# Side chains at the interface of a minibinder and a universal stress protein

Our target was a universal stress protein. Its binding site comprised one face of a helix and neighboring loops, with a mixture of aromatic, aliphatic and polar side chains.

Here is the target: MYKKILLPVDVFEMDLSDKAVRHAEFLATAENGEITLLNVLPNSSRSLLRGFTADIRKFEAYMKEESEKKMREVARLFDIPMSRIHTRVVFGNVRDEILAISNNEEFDVIVVGSRKPGISTHLLGSNAESILRYAKTPVLVVR

And here is the starting minibinder, 86 residues long: SDAEDIGLTPEQKAKEVKELYNILEILENQVSRIEAAPAETQIERVKVLLRLATKLRTIAELLNVSTERIDRLIDRIKALIAKLEQ

Computed backbone of the complex, before any changes:
Amino acid sequence: MYKKILLPVDVFEMDLSDKAVRHAEFLATAENGEITLLNVLPNSSRSLLRGFTADIRKFEAYMKEESEKKMREVARLFDIPMSRIHTRVVFGNVRDEILAISNNEEFDVIVVGSRKPGISTHLLGSNAESILRYAKTPVLVVR
Amino acid sequence: SDAEDIGLTPEQKAKEVKELYNILEILENQVSRIEAAPAETQIERVKVLLRLATKLRTIAELLNVSTERIDRLIDRIKALIAKLEQ
């Protein structure tokens, strides 16, 4: 049963994951399920910039605000009622955050997209492999 | 060595250098996104990026790392500020 779907995205590169979006929509429609869009933002490496806390906090706030705005725009592109689409933005390592969320919260499936040829494939490809290896939740890889 | 002047072992220096390049990549990606869709509302964000890149440049000097890539980023940021202030 696919009532709660985790869909990790790079919200600024989502055109590259269109098939994953369509599969998540299909599963959510079939079961009147909910989609959680998850964007994992990179940490700004606090160890090296420790003395510049105010600027780091502003930078992180701008990154989060930008992601949240883009996520709202993307959510409207789904053919699913907005009440069944949830957006989440977290900071951290992509693999670690997806695994932590899926292992500590109840999701029925994680839907991950395949990489687009000619784009940085290592971020999605290596993360998908790690997620498949360590997730306790079913994983659907959309090629 | 410059690493010894700031109290770092060669292993600690290598770790900090790797982290420096990680931060630099993050800053470059943010600048690229603003360059692709500039808006006057982003001027304060771009000024924060300038301050962070400038601080990163100082750290690169302390680590005895080339500042060439950071200098190019700073030049891009300054050009972007000039464009947004028109």

Every structure was computed, as was the direction of each change in binding, and no measurement confirmed either. Each mutant was compared with the current lead, initially the starting design.

## 1. V48->F

Let's begin on the binder's second helix, where V48 sat against target K58, F59 and Y62. Phenylalanine was predicted to be deleterious. The mutant could not be placed reliably, perhaps because the ring crowded those neighbors.

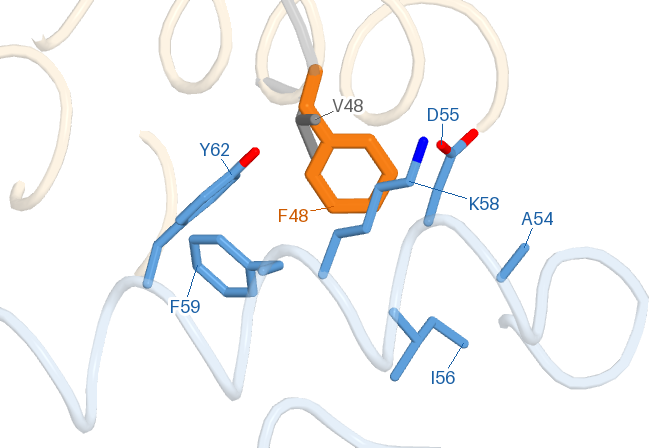
V48->F overlaid on the earlier pose, with the old side chain gray, the new one orange, and target residues, including K58, F59 and Y62, blue. These views use one predicted model apiece and draw its polar contacts as dashes; the text counts only contacts that most of the models share.

## 2. E19->Q

On the binder's first helix, E19 hydrogen-bonded to target S45 and S47 and touched L48. The calculation disfavored glutamine and left its contacts uncertain. A neutral amide probably accepted the serines' hydrogen bonds less well than a carboxylate.

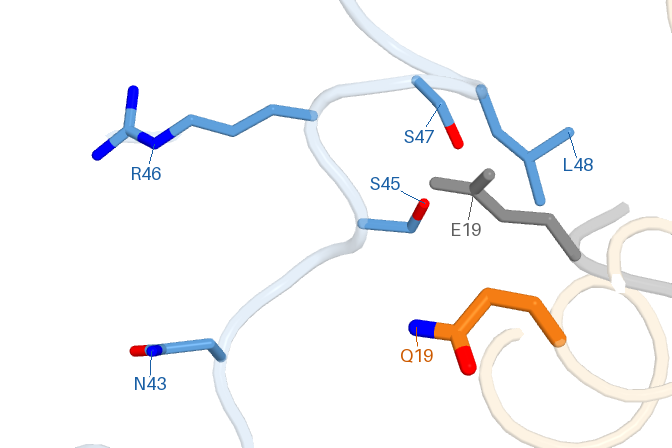
E19->Q near target S45, S47 and L48.

## 3. I59->Y

Binder I59, on the second helix, rested against target loop residue L48. Tyrosine was disfavored, with no dependable model of the complex. Its long, polar-tipped ring may have fitted the leucine poorly.

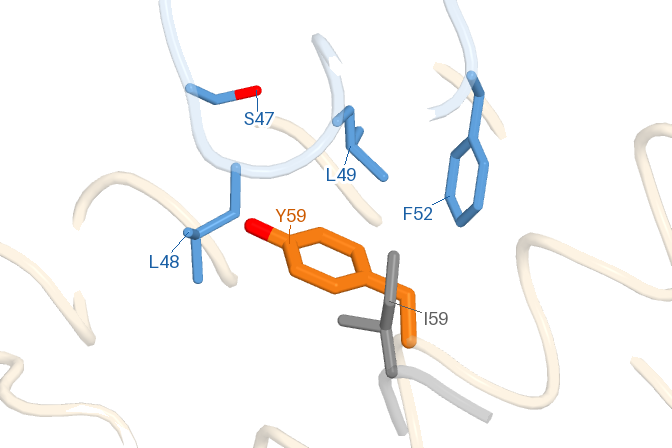
I59->Y beside target L48, L49 and F52.

## 4. I23->N

Back on the first helix, binder I23 lay against target S45, L48 and L49. Asparagine was predicted to be neutral, although its placement was uncertain. That suggested isoleucine's hydrophobic contacts were not essential.

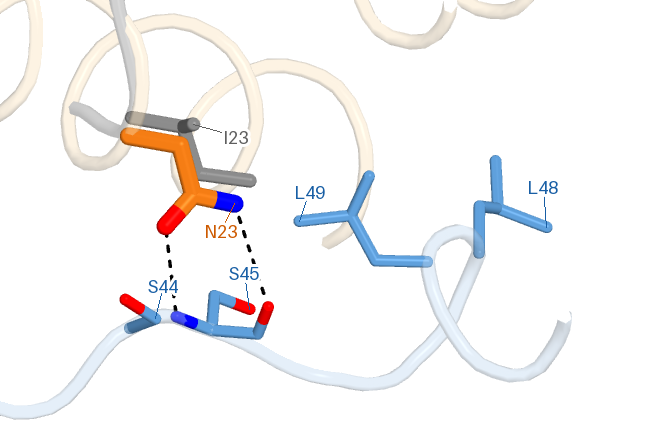
I23->N with target S44, S45, L48 and L49.

## 5. R51->D

Binder R51, on the second helix, formed a salt bridge with target D55 while lying near the positive K58. Reversing its charge was predicted to be deleterious. No clear arrangement emerged, but repulsion from D55 plausibly outweighed any attraction to K58.

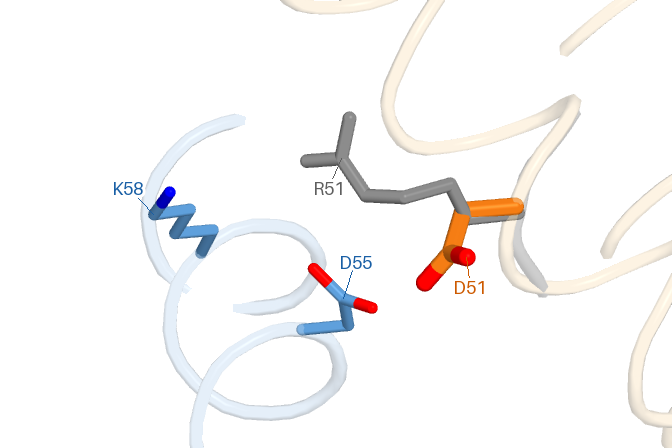
R51->D overlaid on the earlier pose, near target D55 and K58.

## 6. K55->L

One turn along, binder K55 also paired with target D55 and leaned on target F52. The calculation disfavored leucine without settling its position. Leucine offered hydrocarbon for the aromatic ring, so the missing charge was the likelier problem.

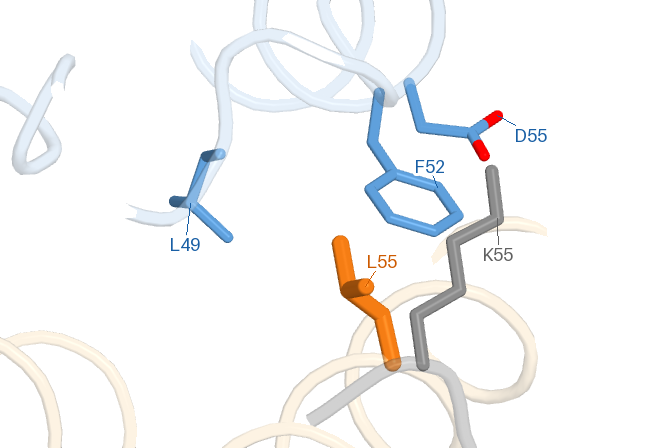
K55->L beside target L49, F52 and D55.

## 7. L52->F

On the same helix, binder L52 nestled against target D55 and F59. Phenylalanine here was predicted to be deleterious. Its contacts remained unresolved, though a broad, rigid ring may not have fitted the space leucine occupied.

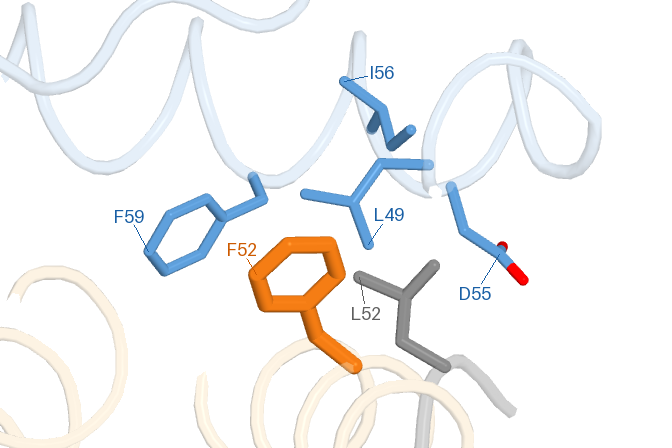
L52->F among target D55, I56 and F59.

## 8. V48->I

This replacement added a single carbon to binder V48, which touched target K58, F59 and Y62. It was disfavored, and the bound arrangement was uncertain. Together with the phenylalanine result, this suggested little room beyond valine.

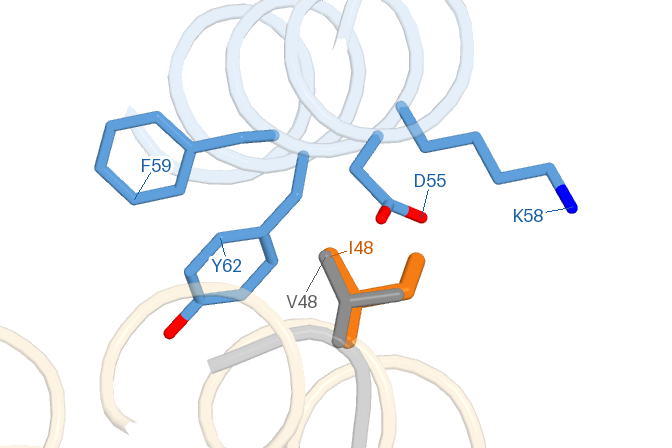
V48->I against target K58, F59 and Y62.

## 9. R51->V

Here a short, uncharged side chain replaced binder R51, the salt-bridge partner of target D55. Valine was predicted to be deleterious and yielded no trustworthy geometry. Apparently, losing the positive charge was costly even without introducing a negative one.

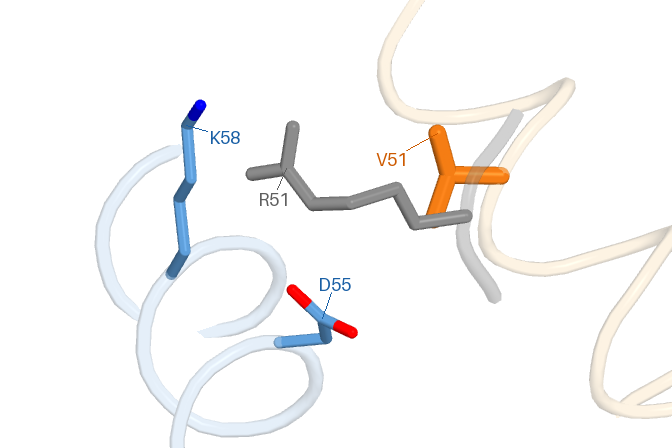
R51->V near target D55 and K58.

## 10. L52->N

Binder L52, in contact with target D55 and F59, became a polar residue of similar shape. The calculation disfavored asparagine. With no firm structure, we could only infer that the target's aromatic ring needed a hydrophobic neighbor.

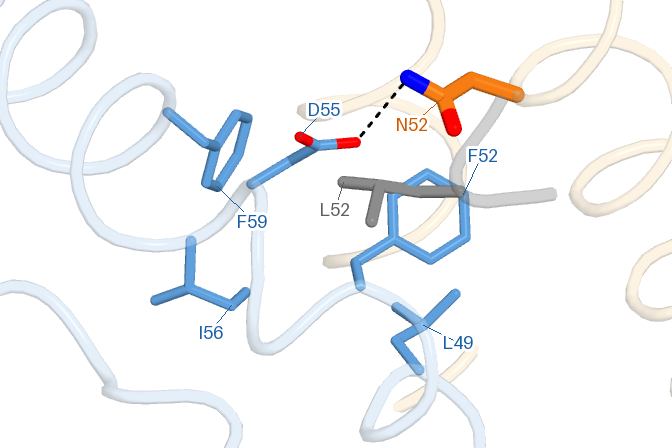
L52->N with target F52, D55 and F59.

## 11. R51->H

What about histidine where binder R51 reached toward target D55? This replacement was predicted to be deleterious, with its contacts undetermined. Shorter and mostly uncharged at neutral pH, histidine probably could not sustain the attraction.

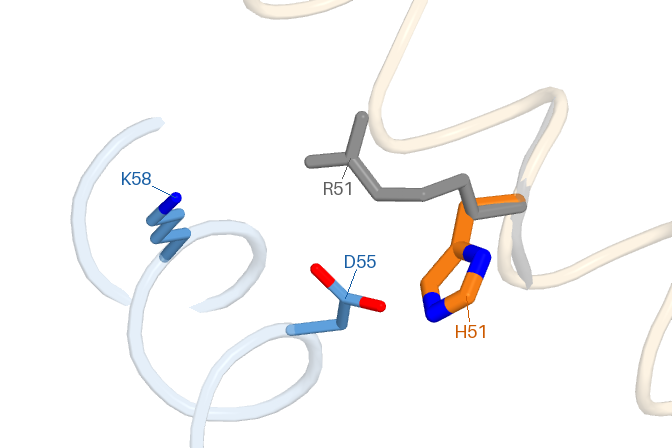
R51->H overlaid on the earlier pose, beside target D55 and K58.

## 12. R33->S

On the first helix, binder R33 lay against F12 in a target loop. Serine was disfavored by the calculation. The model was inconclusive about contacts, but so short a side chain was unlikely to reach that ring.

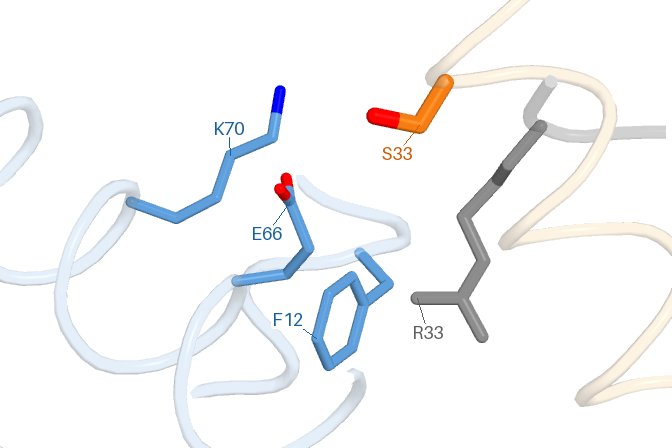
R33->S near target F12, E66 and K70.

## 13. R51->K

Lysine next took the place of binder R51, opposite target D55 and close to K58. The exchange was predicted to be neutral, although lysine only grazed D55. Set beside aspartate, valine and histidine, it suggested that positive charge mattered more than precise salt-bridge geometry.

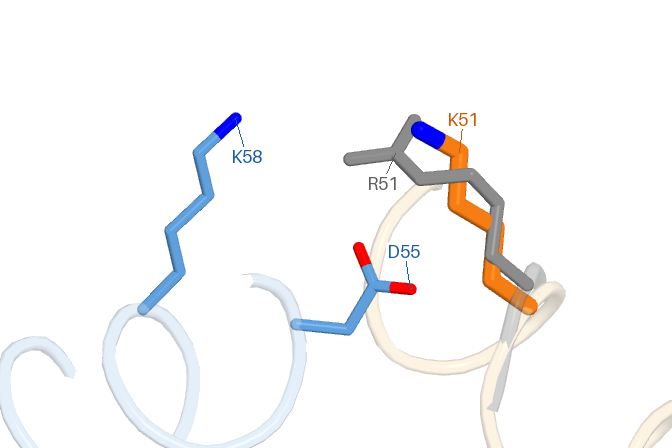
R51->K with target D55 and K58.

## 14. L52->R

Now consider arginine at binder L52, which adjoined target D55 and F59. The calculation disfavored it and produced no convincing complex. Burying a charge beside F59 may have cost more than pairing with D55 could repay, consistent with a position that suited leucine in both size and hydrophobicity.

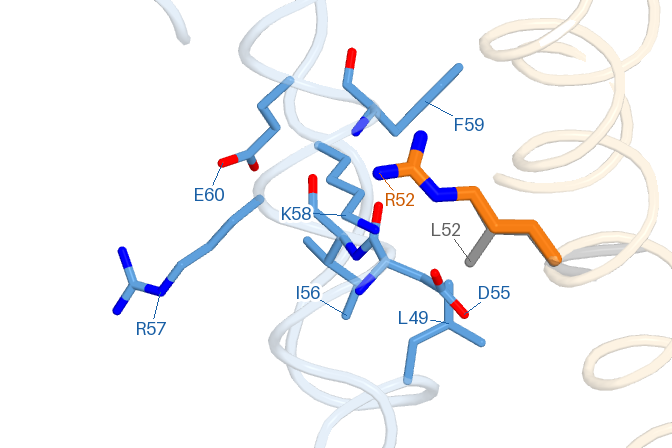
L52->R overlaid on the earlier pose, among target D55, I56 and F59.

## 15. E44->Y

Binder E44, on the second helix, only brushed target Y62. Tyrosine was predicted to be deleterious, and the mutant's placement was unclear. The contacts did not explain this result.

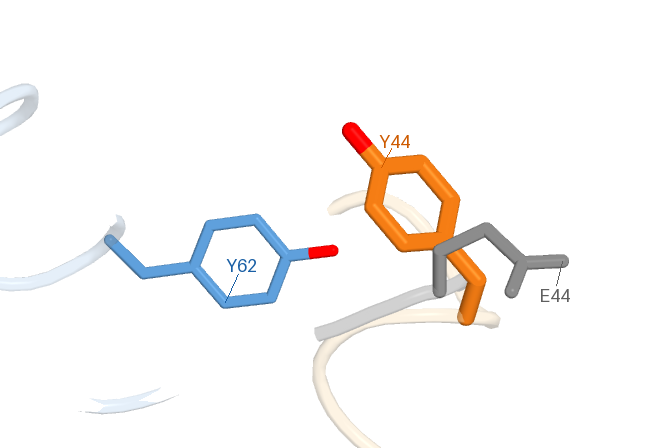
E44->Y beside target Y62.

## 16. R45->F

Next door, binder R45 lay along target Y62 and E66, hydrogen-bonding to the former's backbone and forming a salt bridge with the latter. Phenylalanine was predicted to be neutral. Its ring met target F59, Y62 and M63, so hydrophobic packing apparently offset the lost polar interactions. The starting design remained the current lead.

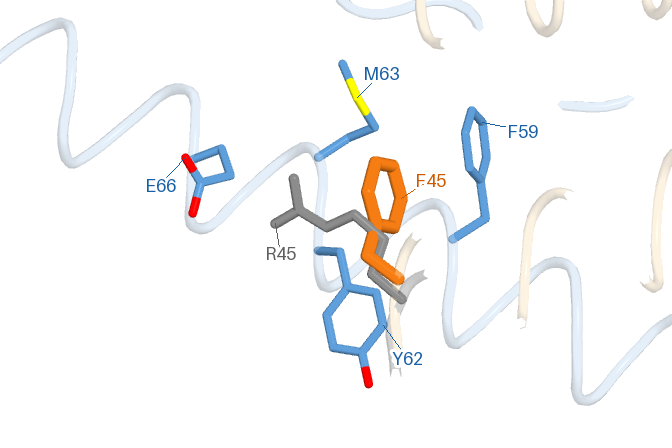
R45->F with target F59, Y62, M63 and E66.

## 17. Q30->F

On the first helix, binder Q30 touched target F59 and M63. The calculation strongly favored phenylalanine, and this mutant became the current lead.

The ring kept both neighbors and also reached target Y62 and E66, while binder V48 lost contact with F59. The likely explanation was that an aromatic side chain covered this largely hydrophobic helix face better than a polar amide, which is costly to remove from water.

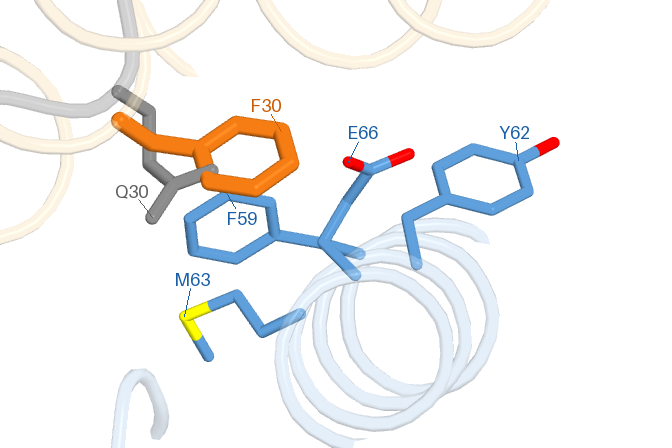
Q30->F against target F59, Y62, M63 and E66.

## 18. D5->F

Binder D5, in a loop near the amino terminus, had no lasting contact with the target. Added alongside F30, this replacement was predicted to be highly beneficial, and it was carried forward.

The new ring settled against target L48. Elsewhere, binder E4 gained a salt bridge with target R50, binder I26 reached target M63, and binder R33 met target E66, while binder E19 lost contact with target R46. The phenylalanine may have anchored a loose segment to the target's loop, extending the interface.

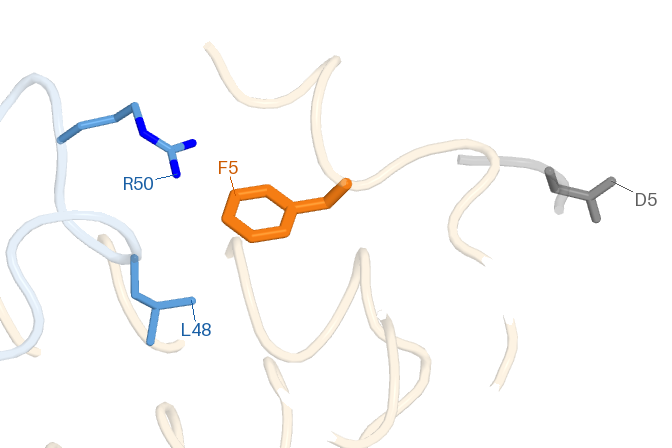
D5->F with the old binder overlaid on the new pose, near target L48 and R50.

## 19. I23->Q

In the current lead, carrying F5 and F30, binder I23 touched target L48 and L49. Glutamine was favored by the calculation and was retained.

It preserved both leucine contacts, lay against target S44, and hydrogen-bonded to that serine and to the backbone of S45. Its extra methylene may have supplied reach that asparagine lacked, although that earlier, neutral replacement was made in a different background.

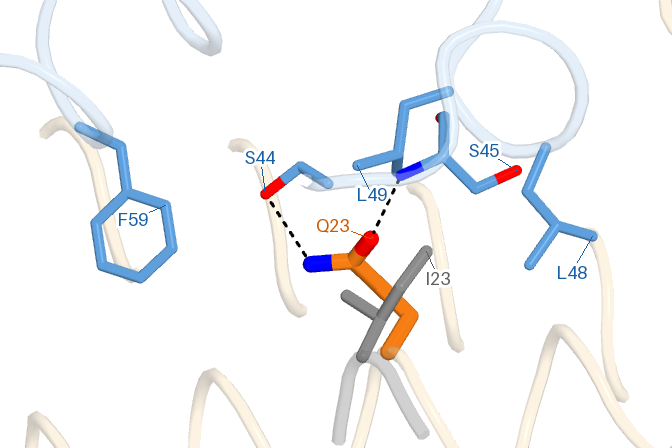
I23->Q among target S44, S45, L48 and L49.

## What this target wanted from a binder

The best design overall combined Q30->F, D5->F and I23->Q, and was predicted to bind far better than the start.

Its sequence was: SDAEFIGLTPEQKAKEVKELYNQLEILENFVSRIEAAPAETQIERVKVLLRLATKLRTIAELLNVSTERIDRLIDRIKALIAKLEQ

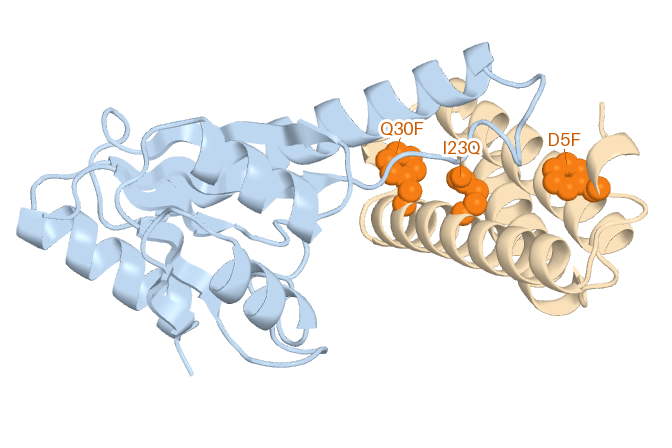
The whole final complex, with the target pale blue, the binder pale orange, and side chains that differ from the start as orange spheres.

So what should we take away? Against the target helix, the predictions favored hydrophobic cover for F59, Y62 and M63, with an aromatic ring at binder position 30 supported by binder I26, L27, V48, L49 and L52. Against the target loop, they favored binder F5 and I59 beside target L48, a carboxylate at binder position 19 for the serines, and glutamine at 23 to combine packing with hydrogen bonds.

Around these patches, the calculation preferred long, positive side chains at binder positions 33, 51 and 55. In the final model, R33 met target F12 and E66, R51 paired with target D55, and K55 lay against target L49 and F52. Binder position 45 accepted either arginine or phenylalanine.

The predictions argued against enlarging binder V48, putting aromatic or polar residues at 52, introducing tyrosine at 44 or 59, shortening R33 to serine, and removing the charge at 19, 51 or 55.